Biochemist: The target is a carboxypeptidase-like regulatory domain-containing protein from Bacteroidaceae: MVVAANESSSPHADAIESILQQKTINGKVLDATGEPIIGANVLVKGTTNGTITDIDGKFTLNVPTECVLQISYIGFNTQEIKVTS

The starting nanobody is: QVQLVESGGGLVQTGGSLRLSCAASGRTFSINSMGWFRQAPGKEREFVSSIILSGGNAFYANSVKGRFTISRDNAKNTVYLQMNSLKAEDTAVYYCAASELIFFQRPSPDDFDYWGQGTQVTVSS

The predicted pose of the binder on its target:
Amino acid sequence: MVVAANESSSPHADAIESILQQKTINGKVLDATGEPIIGANVLVKGTTNGTITDIDGKFTLNVPTECVLQISYIGFNTQEIKVTS
Amino acid sequence: QVQLVESGGGLVQTGGSLRLSCAASGRTFSINSMGWFRQAPGKEREFVSSIILSGGNAFYANSVKGRFTISRDNAKNTVYLQMNSLKAEDTAVYYCAASELIFFQRPSPDDFDYWGQGTQVTVSS
Repeated sequence: MVVAANESSSPHADAIESILQQKTINGKVLDATGEPIIGANVLVKGTTNGTITDIDGKFTLNVPTECVLQISYIGFNTQEIKVTS
Repeated sequence: QVQLVESGGGLVQTGGSLRLSCAASGRTFSINSMGWFRQAPGKEREFVSSIILSGGNAFYANSVKGRFTISRDNAKNTVYLQMNSLKAEDTAVYYCAASELIFFQRPSPDDFDYWGQGTQVTVSS
């Protein structure tokens, strides 16, 4: 039998929050001529989870294994990309 | 490491059709996009088509829109390029390429990390 020293928590310590199933998406946003689009918004549709593209047009975002990404930028039609596992 | 093997090239007359295949092997779980480039004699390698493997979103060079269709079979780790209404200017070596990135619109050859050996497509009149 092992007792935790000096901590006020019980042996039933608060449940560790479940890790949501997610994956990391790396991508690059380009215009029709192949030039990177800087500052494009990449958003998981229906959520606040998003990022913006960097100076190379690249982004990294942790997303659910099943979702839709919305890619938008002023002056361009919004694009939707389905992500599946 | 990922290896790509193209097949389906050959000689075809103007107006004809060919279907190219590209089978991926190795660490294929890390690949998120694949595509086709082509290189005619004396010209630089040019973008033809690409596909995002997870969602099937496809992009095409203007010169092939309406004539070529890219598709995928993720169970076989294979992408296809259906080439219809072929023209003499479609004559080239066609290369399959793969990347861990996803791309929106027309990527350049420098954006791809893995390449096949190429397959010759010759369109004669």

Structural biologist: All structures and binding changes here are predicted, not measured.

Biochemist: Numbering each chain sequentially, the first step is N to S at position 57, in the binder's CDR2.

Structural biologist: N57 rests against target I81. The mutation is predicted to be helpful and is kept. Serine holds that contact, while binder F59 reaches target I81 and binder F103 reaches target L30. A smaller residue may let the surfaces settle closer.

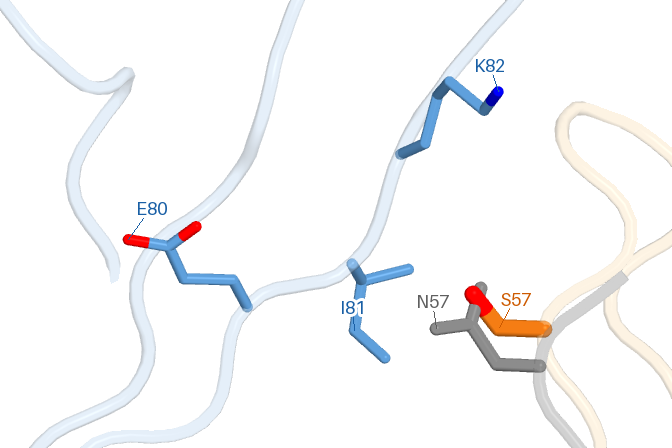
N to S at position 57, old side chain gray and new orange, with target E80, I81 and K82 in blue. These views use one predicted model apiece and draw its polar contacts as dashes; the text goes by what most predictions agree on, which may be fewer bonds.

Biochemist: What about L to I at position 101, in CDR3?

Structural biologist: L101 touches target N26. Against the best design so far, this is predicted to be harmful, so leucine stays. Isoleucine adds target G27, but binder F59 loses target I81, which may outweigh the gain.

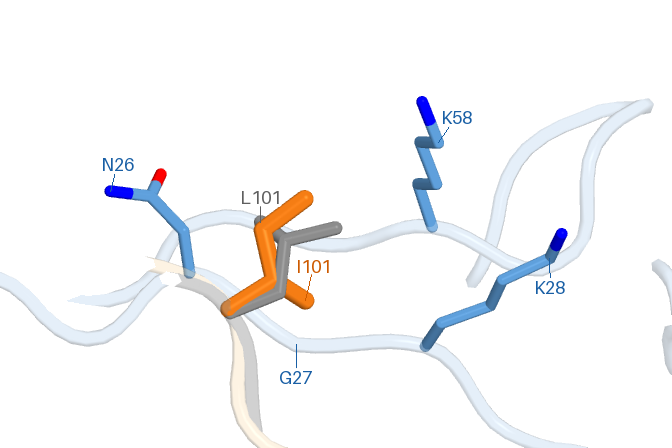
L to I at position 101, with target N26 and G27.

Biochemist: And S to H at position 54 with G to L at position 55?

Structural biologist: In CDR2, S54 grazes target K23, V83 and T84, and G55 grazes K82 and T84. The pair is predicted to be very harmful and is dropped. No reliable binding arrangement emerges, so crowding is only a guess.

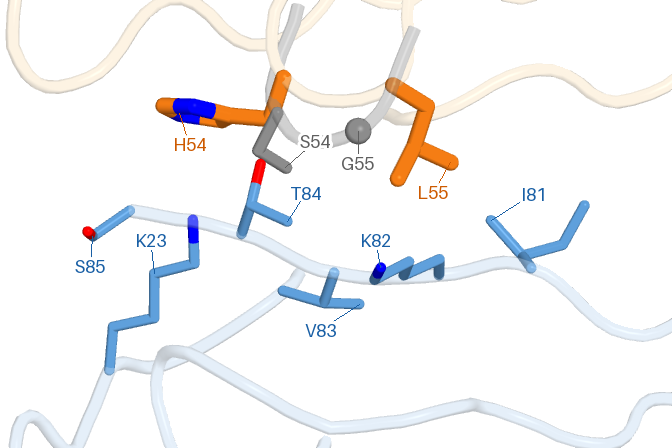
S to H at position 54 and G to L at position 55, with target K23 and K82 to T84.

Biochemist: How does L to Q at position 101 fare?

Structural biologist: Leucine contacts target N26, and the swap is predicted to be harmless, though it isn't adopted. Glutamine also meets N26, suggesting that this contact needn't be hydrophobic.

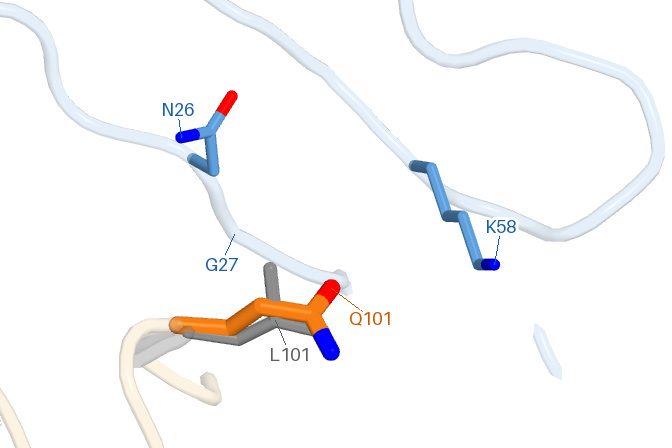
L to Q at position 101, with target N26, G27 and K58.

Biochemist: Next, in CDR3, I to L at position 102 and Q to G at position 105?

Structural biologist: I102 touches target I25 and F59, and forms backbone hydrogen bonds with N26 and K28. Q105 lies against target L30 and D31. Together the mutations are predicted to be very helpful, and both carry forward. Leucine keeps the backbone bonds without the packing, and glycine only brushes L30. Binder R106 settles against target A32, while binder I52 slips from target I81. Flexible glycine might relax the loop, but neither mutation can be credited alone.

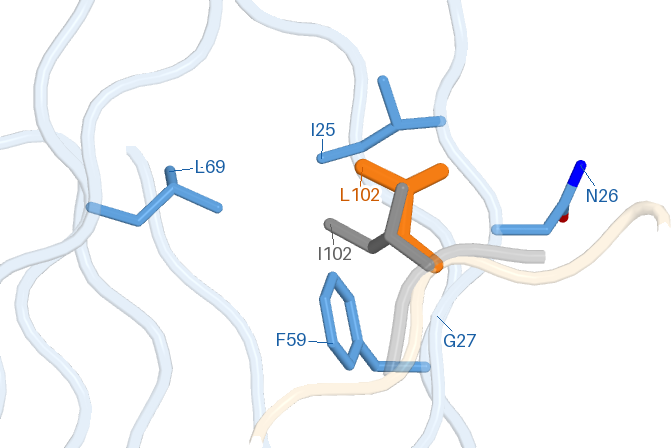
I to L at position 102, with target I25, N26 and F59.

Biochemist: What of I to D at position 52, in CDR2?

Structural biologist: I52 now only skims target I81. Aspartate is predicted to be very harmful and is rejected. It skims target I81 and K82, and binder S54 gains a hydrogen bond to target T84, but packing against target L30 and A32 is lost in CDR3. A charge beside hydrophobic I81 is probably costly.

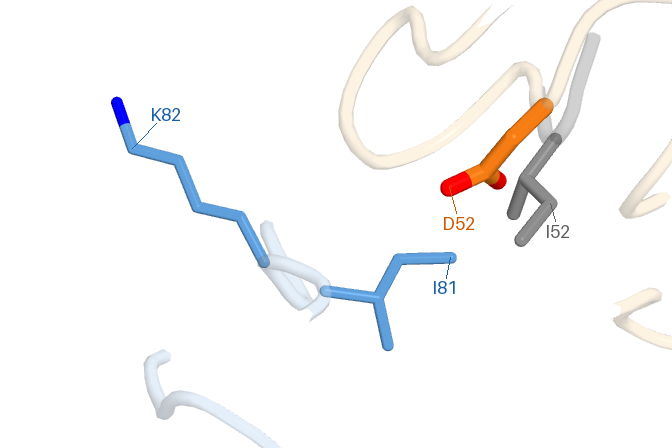
I to D at position 52, with target I81 and K82.

Biochemist: And L to I at position 102 with D to Y at position 111?

Structural biologist: L102 bonds to the backbone of target N26 and K28, and D111, also in CDR3, forms a salt bridge with K28. This step is predicted to be very harmful and is discarded. The model finds no convincing complex. Since isoleucine was accommodated earlier, losing the salt bridge is the likelier cause.

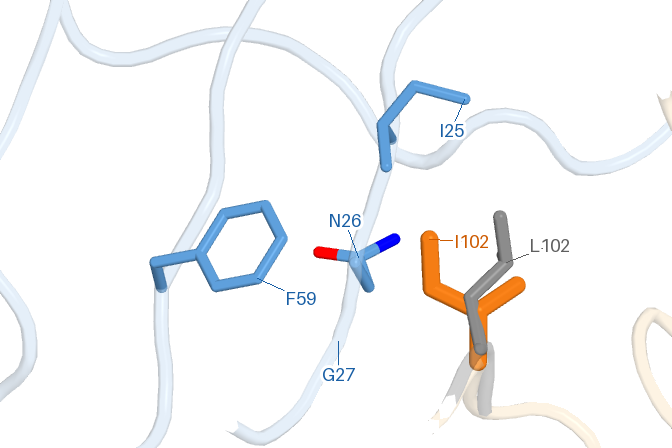
L to I at position 102, with target I25, N26 and F59.

Biochemist: What does L to R at position 101 do?

Structural biologist: Leucine sits against target N26. Arginine is predicted to be very harmful there, so leucine remains. It spreads across target N26, G27, K28 and K58 and bonds to the G27 backbone, but repulsion from positive K58 probably overrides those gains.

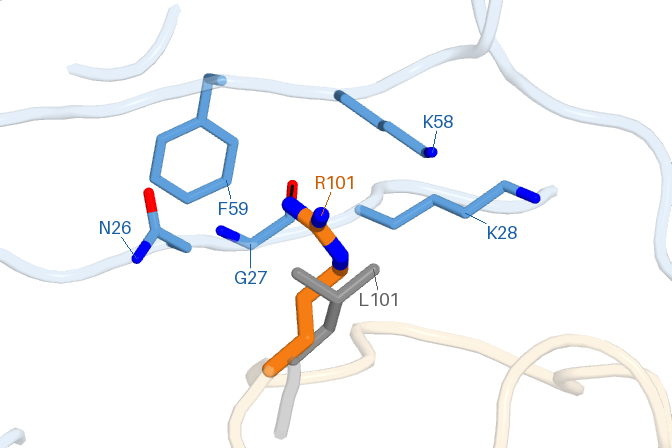
L to R at position 101, with target G27, K28 and K58.

Biochemist: Then E to A at position 100 with P to Y at position 107?

Structural biologist: These CDR3 residues lightly touch target N26 and L30, respectively. The combination is predicted to be very harmful and is set aside. With no dependable complex, contacts can't explain it, though either residue might support the loop's shape.

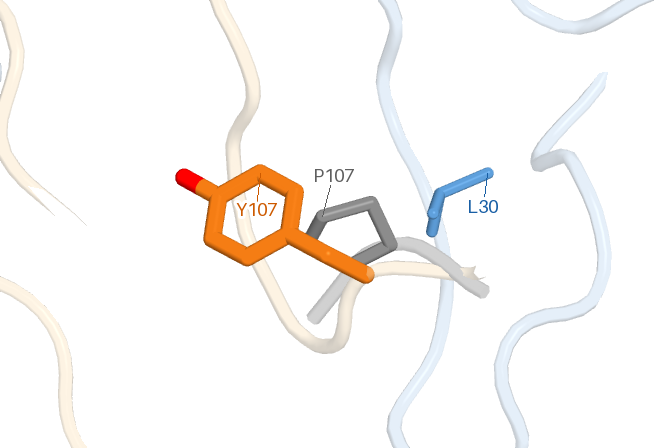
P to Y at position 107, with target L30.

Biochemist: How about I to A at position 52 and L to M at position 102?

Structural biologist: I52 grazes target I81, and L102 bonds to target N26 and K28. The pair is predicted to be harmless but isn't kept. Methionine retains those backbone bonds and reaches target I25, and binder S54 bonds to target K23. Alanine makes no lasting contact, and binder S57 and R106 lose their packing, so gains and losses may cancel.

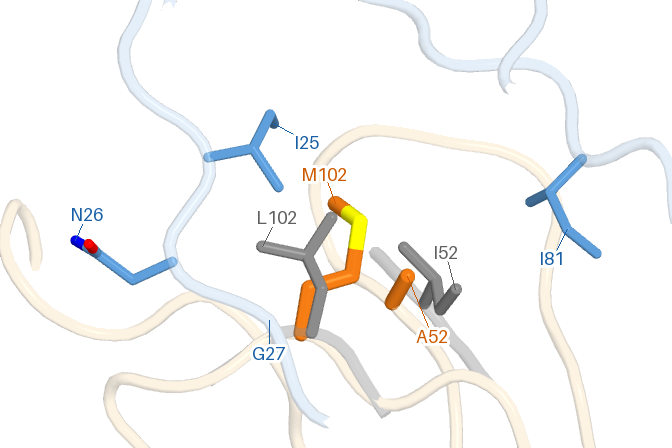
I to A at position 52 and L to M at position 102, with target I25 and I81.

Biochemist: And S to R at position 54 with G to D at position 55?

Structural biologist: S54 brushes target K23 and K82 to T84, while the G55 backbone bonds to T84. Predicted to be very harmful, the pair is dropped. The binder can't be placed reliably, perhaps because arginine sits poorly near the target's lysines.

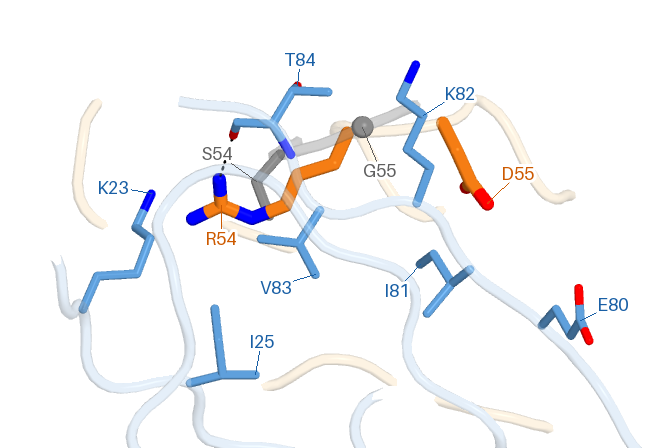
S to R at position 54 and G to D at position 55, with target K23, K82 and T84.

Biochemist: What about L to I at position 101 with F to V at position 104?

Structural biologist: L101 touches target N26. In mid-CDR3, F104 pairs with the backbone of target K28 and L30 and nestles among target V29, F59, L69, I71 and I81. This is predicted to be very helpful and becomes the best design so far. Valine keeps the bonds plus V29, I71 and I81, isoleucine spans N26 to K28, and binder I52 regains I81. Both new residues are beta-branched, which suits strand pairing. Isoleucine alone was unfavorable earlier, so valine or the changed context probably matters.

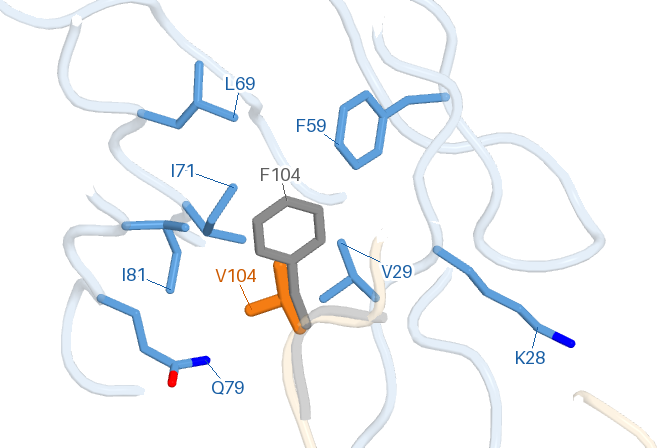
F to V at position 104, with target V29, I71 and I81.

Biochemist: Next, I to W at position 52 and V to M at position 104?

Structural biologist: Both touch target I81, and V104 also meets target V29 and I71. The step is predicted to be very harmful and is rejected. Tryptophan adds target V83 and methionine adds target F59, but binder S57 loses I81. The extra bulk may overfill this patch.

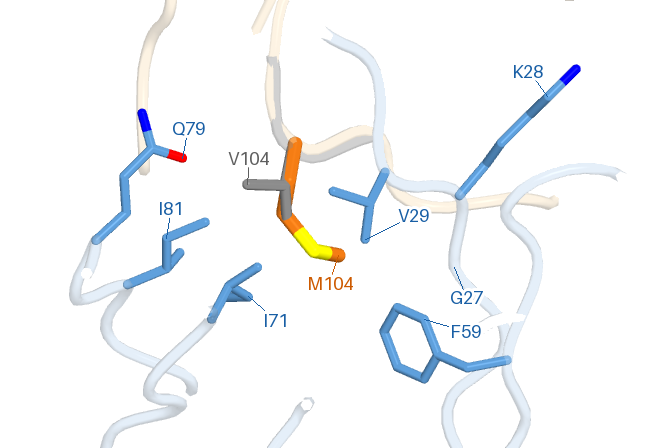
V to M at position 104, with target V29, F59, I71 and I81.

Biochemist: And R to Q at position 106, in CDR3?

Structural biologist: R106 lies against target A32 and bonds to its backbone. The mutation is predicted to be harmless, and arginine stays. Glutamine keeps the contact without the bond, which therefore seems dispensable.

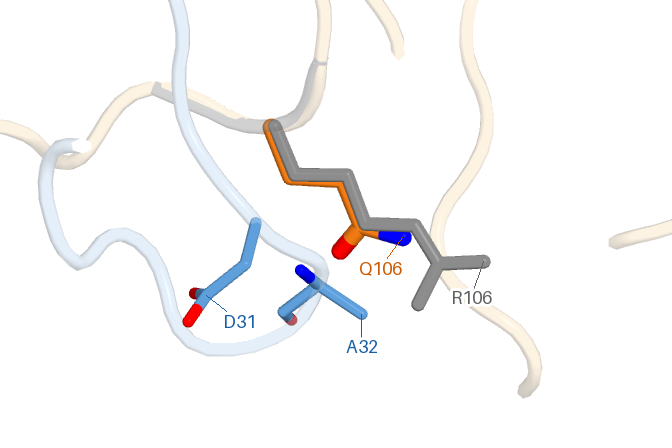
R to Q at position 106, with target D31 and A32.

Biochemist: What of L to T at position 102 with S to T at position 108?

Structural biologist: L102 now touches target I25, and S108, further along CDR3, grazes target G34. The predicted effect is neutral, so neither is kept. T102 loses I25 but preserves the backbone bonds, which may matter more, while T108 rests on G34.

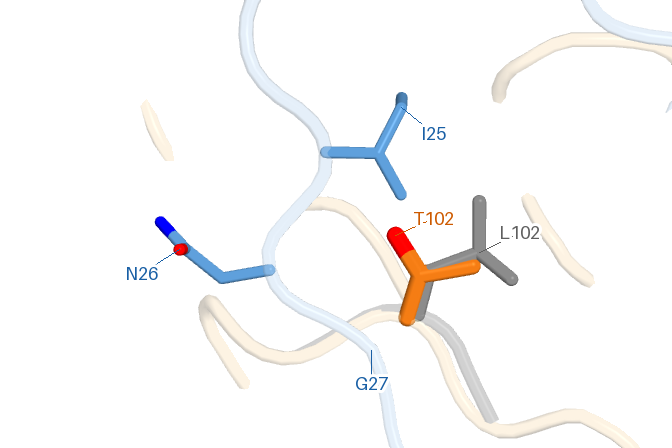
L to T at position 102, with target I25, N26 and G27.

Biochemist: Then G to T at position 55 and S to L at position 108?

Structural biologist: G55 skims target K82 and T84, and S108 skims target G34. These are predicted to be very harmful together and are discarded. Yet T55 meets target I81 and K82, L108 meets G34, and binder P107 reaches target L30. The contacts don't explain the setback.

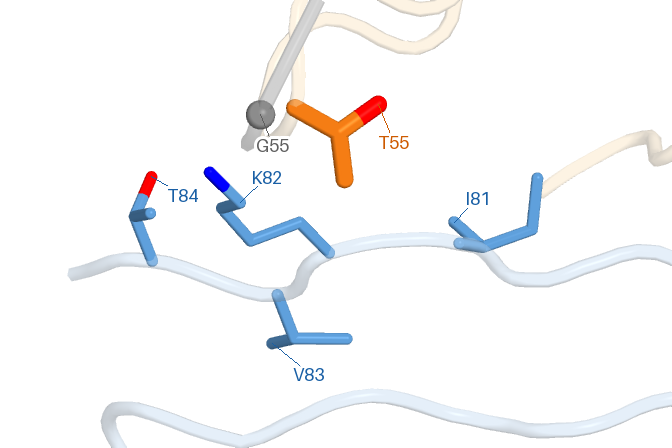
G to T at position 55, with target I81 and K82.

Biochemist: How does S to G at position 54 fare?

Structural biologist: S54 hydrogen-bonds through its backbone to target T84. Glycine is predicted to be harmless, though not adopted. Some backbone bonding to T84 survives, suggesting that the serine side chain contributes little.

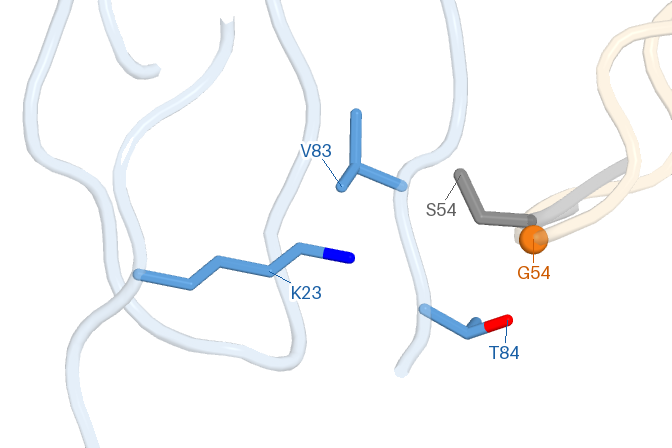
S to G at position 54, with target K23, V83 and T84.

Biochemist: And S to V at position 54 with G to D at position 55?

Structural biologist: S54 bonds to target T84, and G55 brushes target K82 and T84. This pair is predicted to be harmless and isn't retained. V54 contacts target V83 and T84, while D55 contacts I81 and bonds to the K82 backbone. Binder V104 and R106 reach target Q79 and G34, respectively, but binder S57 and V104 lose I81, perhaps offsetting the gains.

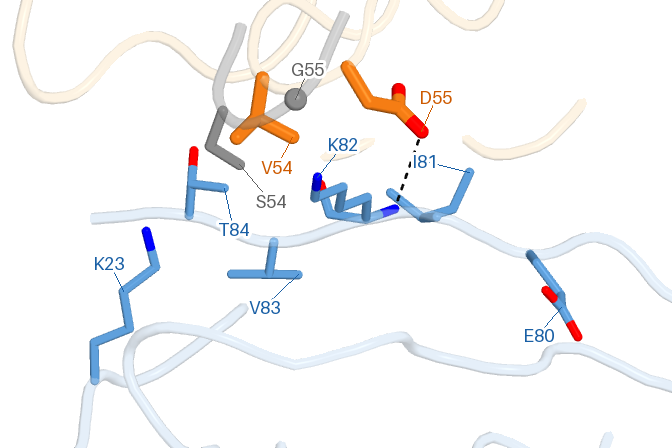
S to V at position 54 and G to D at position 55, with target I81 to T84.

Biochemist: Which design comes out best overall?

Structural biologist: The one with S57, I101, L102, V104 and G105, predicted with a confident interface to bind far better than the start: QVQLVESGGGLVQTGGSLRLSCAASGRTFSINSMGWFRQAPGKEREFVSSIILSGGSAFYANSVKGRFTISRDNAKNTVYLQMNSLKAEDTAVYYCAASEILFVGRPSPDDFDYWGQGTQVTVSS

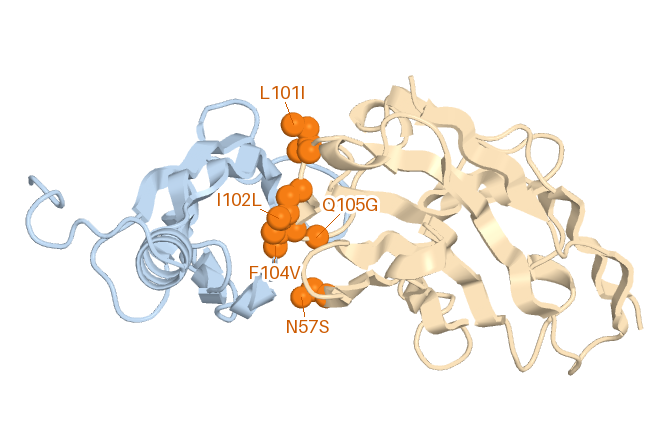
The final complex, target pale blue and binder pale orange, with side chains that differ from the start as orange spheres.

Biochemist: So what does this target want from a binder?

Structural biologist: The predictions favor a CDR3 whose backbone at positions 102 and 104 pairs with the target strand from N26 to L30. They favor compact, hydrophobic V104 together with I101, and L102 together with G105, though position 102 tolerates alternatives. Binder F103 covers target K28 and L30, and acidic D111 complements K28. In CDR2, hydrophobic I52 and small S57 suit target I81.

They disfavor aspartate at binder position 52 and arginine at 101. Less certainly, since these mutations came in pairs, they warn against bulky residues at 52, 54 and 55, and against replacing E100, P107 or D111.